Mutations in a nanobody designed against a LysR family transcriptional regulator

The target is a LysR family transcriptional regulator from Hyphomicrobiales.

Target sequence, possibly a single domain: MLIHDLQHFIVLARERNFIRAAEACNVTKAVVETSICDLEKYLEAPLISTRSSPVTLTARGEKALLWARKIIDEYEMMQAELSRTRRQ

Starting nanobody, numbered sequentially: QVQLQESGGGLVQPGGSLRLSCAASGSVVSIADVGWYRQAPGKQREPVAISPLNGPPKYAEPVKGRFTISRDNAQNKVYLQMNSLKPEDTAVYYCWLYRRLLFEESWGQGTQVTVSS

All structures and effects described here are computed predictions, and no binding has been measured.

Modeling suggests that, upon Ser27Glu, the binder retains its affinity for the target. Ser27, in the binder's CDR1, has no steady target contact, and the variant cannot be placed reliably enough to assign any to glutamate. The starting design remains the current lead.

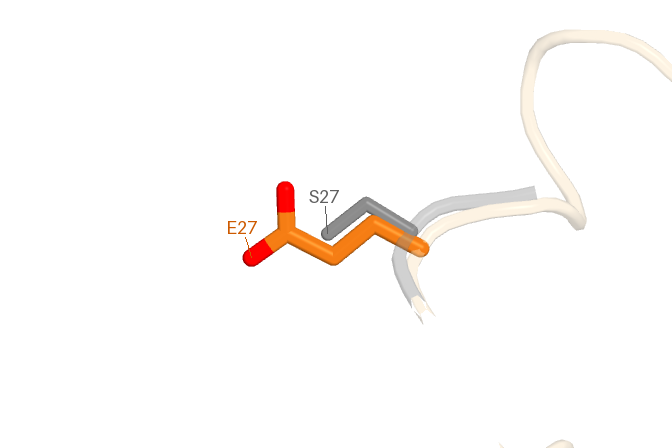
Ser27Glu, with the old side chain gray and the new one orange; target residues, blue in other close-ups, are too distant to appear. These views use one predicted model apiece and draw its polar contacts as dashes; the text goes by what most predictions agree on, which may be fewer bonds.

Against the current lead, Ile31Asn+Arg99Tyr is predicted to give a poorer binder. Ile31 in CDR1 rests against target Glu76 and Met77, while Arg99 in CDR3 forms salt bridges with target Asp73 and Glu76. The variant's placement is uncertain, and losing either the hydrophobic contact or the charge could be responsible.

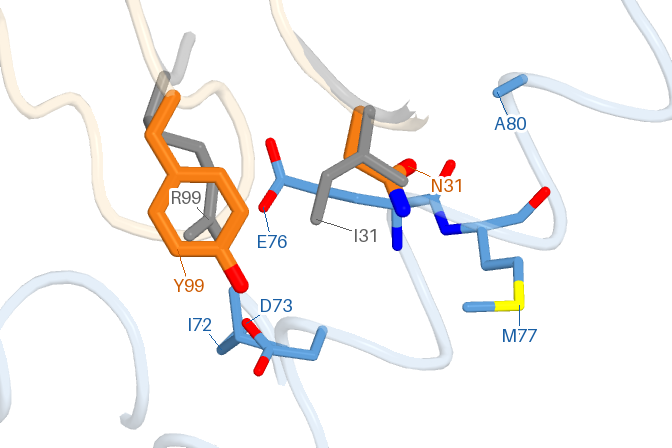
Ile31Asn+Arg99Tyr, overlaid on the earlier pose, with target Asp73, Glu76 and Met77.

The Arg99Asn+Leu101Glu variant is expected to bind the target worse. Leu101 in CDR3 lies among target Gln7, Ile72, Tyr75 and Glu76. No reliable pose emerges, but a carboxylate beside target Glu76 may be unfavorable, as may the loss of the arginine's salt bridges.

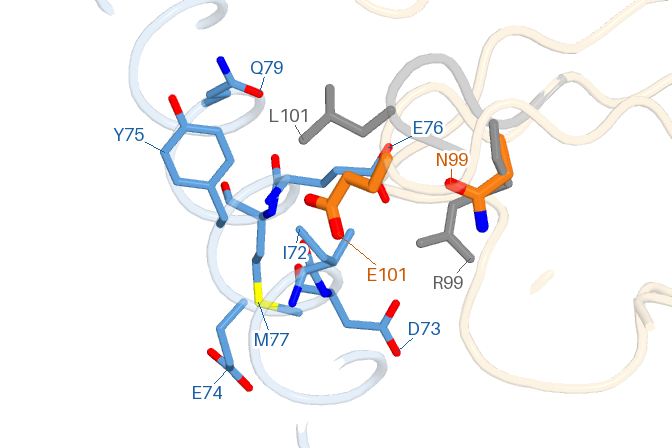
Arg99Asn+Leu101Glu, overlaid on the earlier pose, with target Ile72, Asp73, Tyr75 and Glu76.

Modeling suggests that, upon Phe103Thr, the binder gains affinity. This CDR3 residue gives up packing against target Ala24 and Cys25, keeps its backbone hydrogen bond to target Arg14, and adds a side-chain bond to that arginine. Elsewhere, binder Glu104 gains a salt bridge with target Arg69, and binder Leu53 loses contact with target Ala80. The new polar contacts seem to outweigh the lost packing, and the variant becomes the current lead.

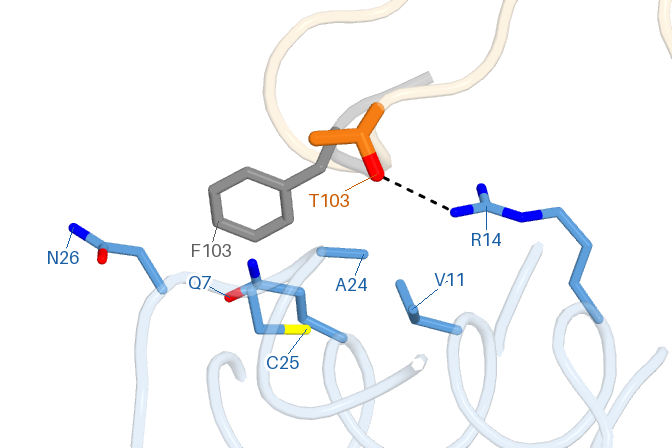
Phe103Thr with target Arg14, Ala24 and Cys25.

Against this new lead, Glu104Gln in CDR3 is predicted to give a far poorer binder. Glutamine has nearly the shape of glutamate but lacks the charge for the salt bridge with target Arg69. Although the variant's contacts are unresolved, the result suggests that this charge matters.

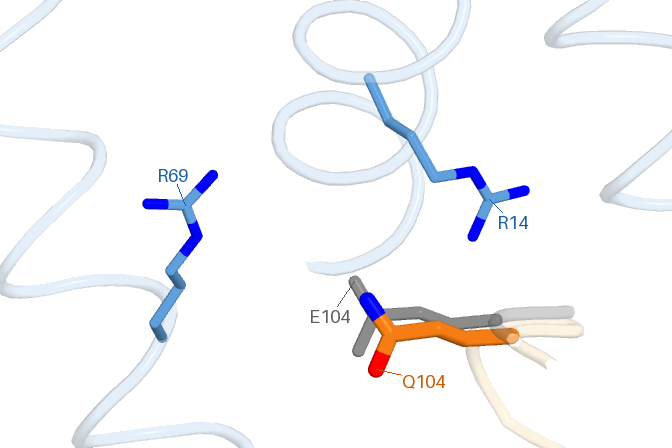
Glu104Gln with target Arg14 and Arg69.

The Leu53Phe+Arg99Gly variant is computed to bind far worse. Leu53 in CDR2 has no steady contact in the current lead, whereas Arg99 pairs with target Asp73 and Glu76. The arginine is the likelier cause, but this step yields no dependable pose and does not separate the mutations.

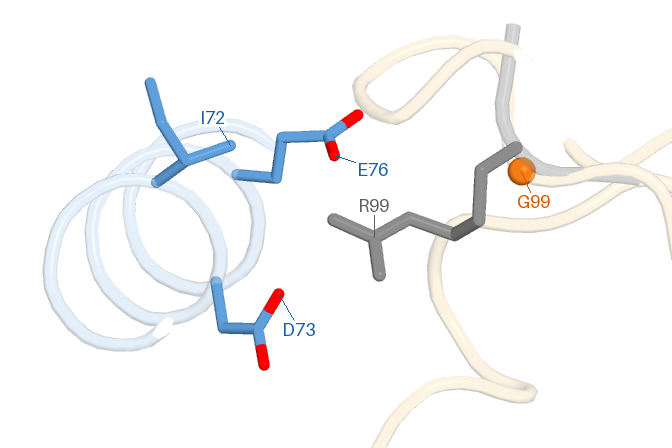
Arg99Gly, overlaid on the earlier pose, with target Ile72, Asp73 and Glu76.

Upon Glu104Gly, the binder loses much of its modeled affinity. Glycine removes the side chain that pairs with target Arg69 and may also loosen the loop. The complex is poorly defined, but the missing charge is a feature shared with the glutamine variant.

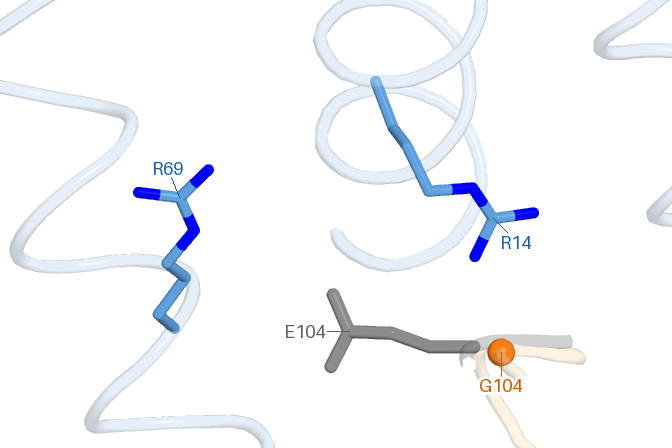
Glu104Gly with target Arg14 and Arg69.

Against the current lead, Leu53Ile+Arg99Ala is predicted to give a much poorer binder. The first mutation is conservative and affects no steady contact, while the second removes the salt bridges to target Asp73 and Glu76. Suspicion again falls on the arginine, though neither mutation is isolated and the new contacts are unknown.

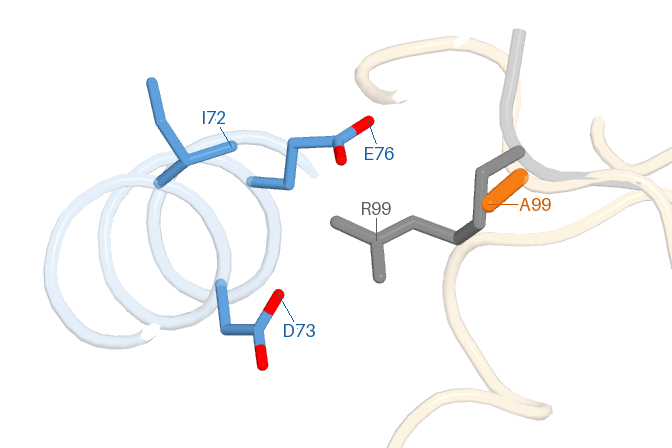
Arg99Ala, overlaid on the earlier pose, with target Ile72, Asp73 and Glu76.

The Thr103Tyr variant is expected to bind the target worse. Like the original phenylalanine, tyrosine lies against target Ala24 and Cys25 and bonds to target Arg14 only through its backbone. A small side chain that hydrogen-bonds to the arginine apparently suits this site better than a ring, and threonine stays.

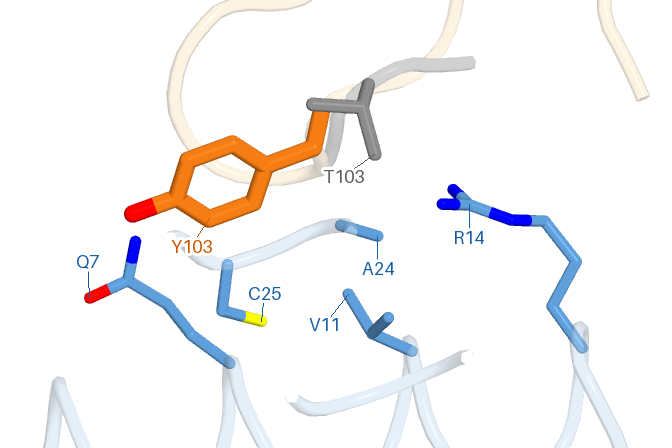
Thr103Tyr with target Arg14, Ala24 and Cys25.

Modeling suggests that, upon Ser30Asp+Thr103Asp, the binder suffers a large loss of affinity. Ser30 in CDR1 only grazes target Ala80 and Arg84, while Thr103 bonds to target Arg14. Aspartates might seem suited to these arginines, so the old contacts do not readily explain the loss, and the new ones cannot be assigned.

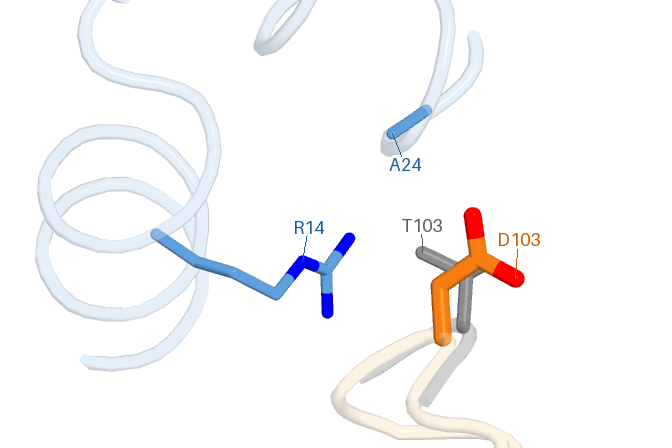
Thr103Asp, overlaid on the earlier pose, with target Arg14 and Ala24.

Against the current lead, Arg99Lys is predicted to give a far poorer binder. Arg99 bridges target Asp73 and Glu76 despite the nearby positive charge of target Arg69. Lysine keeps the charge yet yields no trustworthy pose, which suggests that engaging both carboxylates takes arginine's broad, hydrogen-bonding guanidinium group.

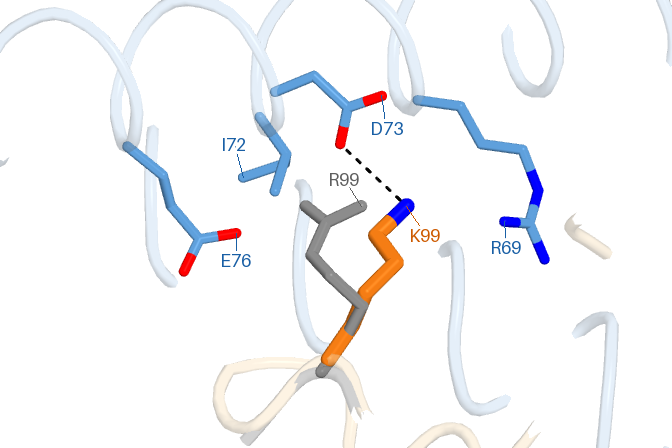
Arg99Lys with target Arg69, Asp73 and Glu76.

The Ser27Thr+Ile31Thr variant is computed to bind worse. In the current lead, Ser27 brushes target Met77 and Ile31 lies against target Glu76 and Met77. A shorter, more polar residue at position 31 may cover this patch less well, but the pose is uncertain and either mutation could contribute.

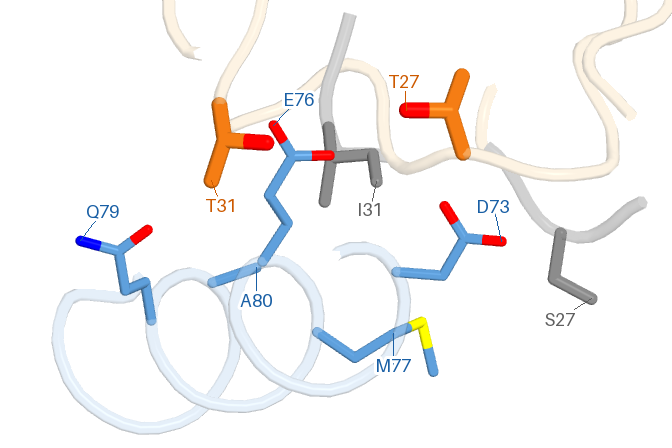
Ser27Thr+Ile31Thr with target Asp73, Glu76, Met77 and Ala80.

Modeling suggests that, upon Ser30Leu, the binder retains its affinity. Serine skims target Ala80 and Arg84, and leucine makes similarly marginal contact with these and with target Met77. The larger side chain probably buries little extra surface, and it is not carried forward.

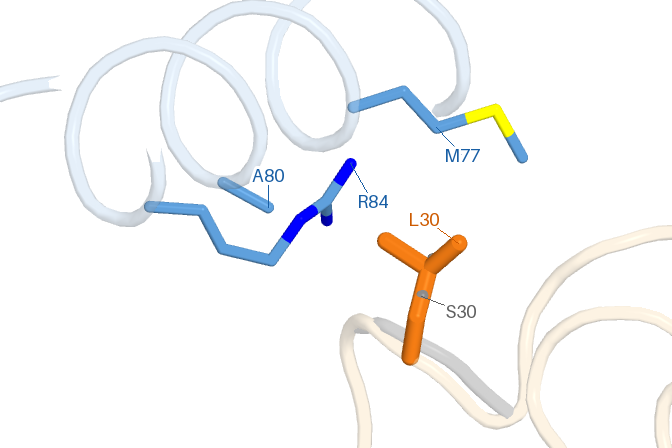
Ser30Leu with target Met77, Ala80 and Arg84.

Against the current lead, Arg99Pro is predicted to give a much poorer binder. Proline cannot form the salt bridges to target Asp73 and Glu76, and its ring may distort CDR3. As with the other replacements of this arginine, no well-defined complex results.

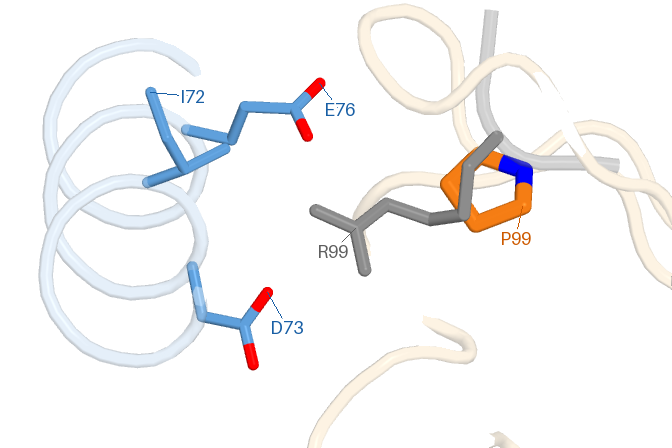
Arg99Pro, overlaid on the earlier pose, with target Ile72, Asp73 and Glu76.

The Leu102Arg variant is expected to bind far worse. Leu102 in CDR3 nestles against target Ile10 and Ile72, and its backbone bonds to target Arg14. The variant cannot be placed with confidence, but a positive charge plausibly fits badly on a hydrophobic patch bordered by arginine.

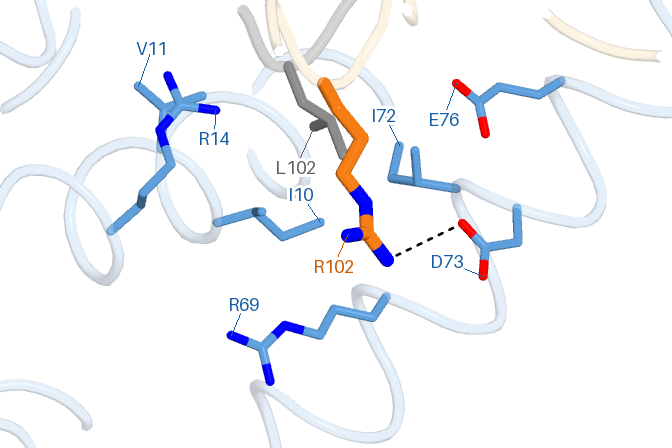
Leu102Arg with target Ile10, Arg14, Arg69 and Ile72.

Modeling suggests that, upon Leu101Phe, the binder gains affinity. Phenylalanine preserves leucine's packing against target Gln7, Ile72 and Glu76 and the backbone hydrogen bond to Gln7, and it also reaches target Ile3 and His4. The larger ring seems to fill this space between helices more completely. The variant, which also carries Thr103, becomes the current lead.

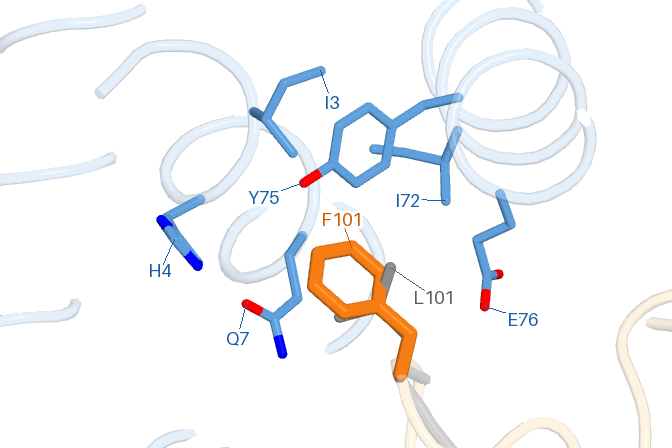
Leu101Phe with target Ile3, His4, Gln7, Ile72, Tyr75 and Glu76.

Against that lead, Val28Tyr+Ser30Lys in CDR1 is predicted to give a better binder. Val28 hardly reaches target Asp73, whereas tyrosine hydrogen-bonds to it and lies against both it and target Met77. Ser30 only grazes target Met77 and Ala80, whereas lysine rests on the methionine. Binder Thr103 meanwhile loses a hydrogen bond to the backbone of target Ala24. Fuller coverage of the helix may explain the gain, although neither mutation can be credited alone, and both are kept.

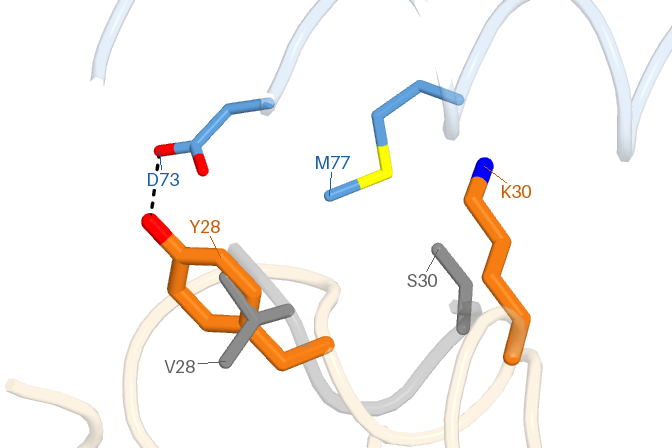
Val28Tyr+Ser30Lys with target Asp73 and Met77.

The best design overall is Val28Tyr+Ser30Lys+Leu101Phe+Phe103Thr. It is predicted to bind far better than the starting nanobody, and its interface is modeled with moderate confidence.

Final sequence: QVQLQESGGGLVQPGGSLRLSCAASGSYVKIADVGWYRQAPGKQREPVAISPLNGPPKYAEPVKGRFTISRDNAQNKVYLQMNSLKPEDTAVYYCWLYRRFLTEESWGQGTQVTVSS

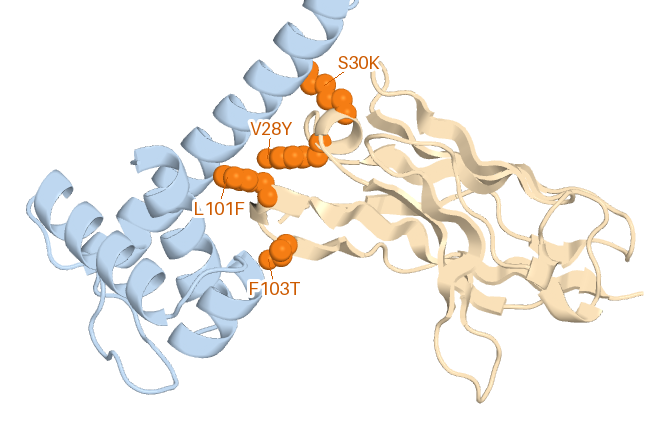
The final complex, with the target pale blue, the binder pale orange and the side chains that differ from the start as orange spheres.

The predictions favor a binder whose CDR3 sets hydrophobic side chains against the target's helices and flanks them with matched charges. They call for arginine at binder position 99, facing target Asp73 and Glu76, and glutamate at 104, facing target Arg69. Between these, they prefer phenylalanine at 101, spanning from target Ile3 and His4 to Ile72 and Tyr75, leucine at 102 against target Ile10 and Ile72, and threonine at 103, hydrogen-bonded to target Arg14. In CDR1, they favor Tyr28 and Lys30 as a pair, which join Ile31 around target Met77.

The predictions disfavor replacing binder Arg99, even with lysine, neutralizing Glu104, putting arginine at 102 or returning an aromatic ring to 103. Acidic residues at 101 or 103 and polar ones at 31 also appear unfavorable, though they are seen only alongside other mutations. Single mutations at the edge of the interface, Ser27Glu and Ser30Leu, leave predicted binding about the same.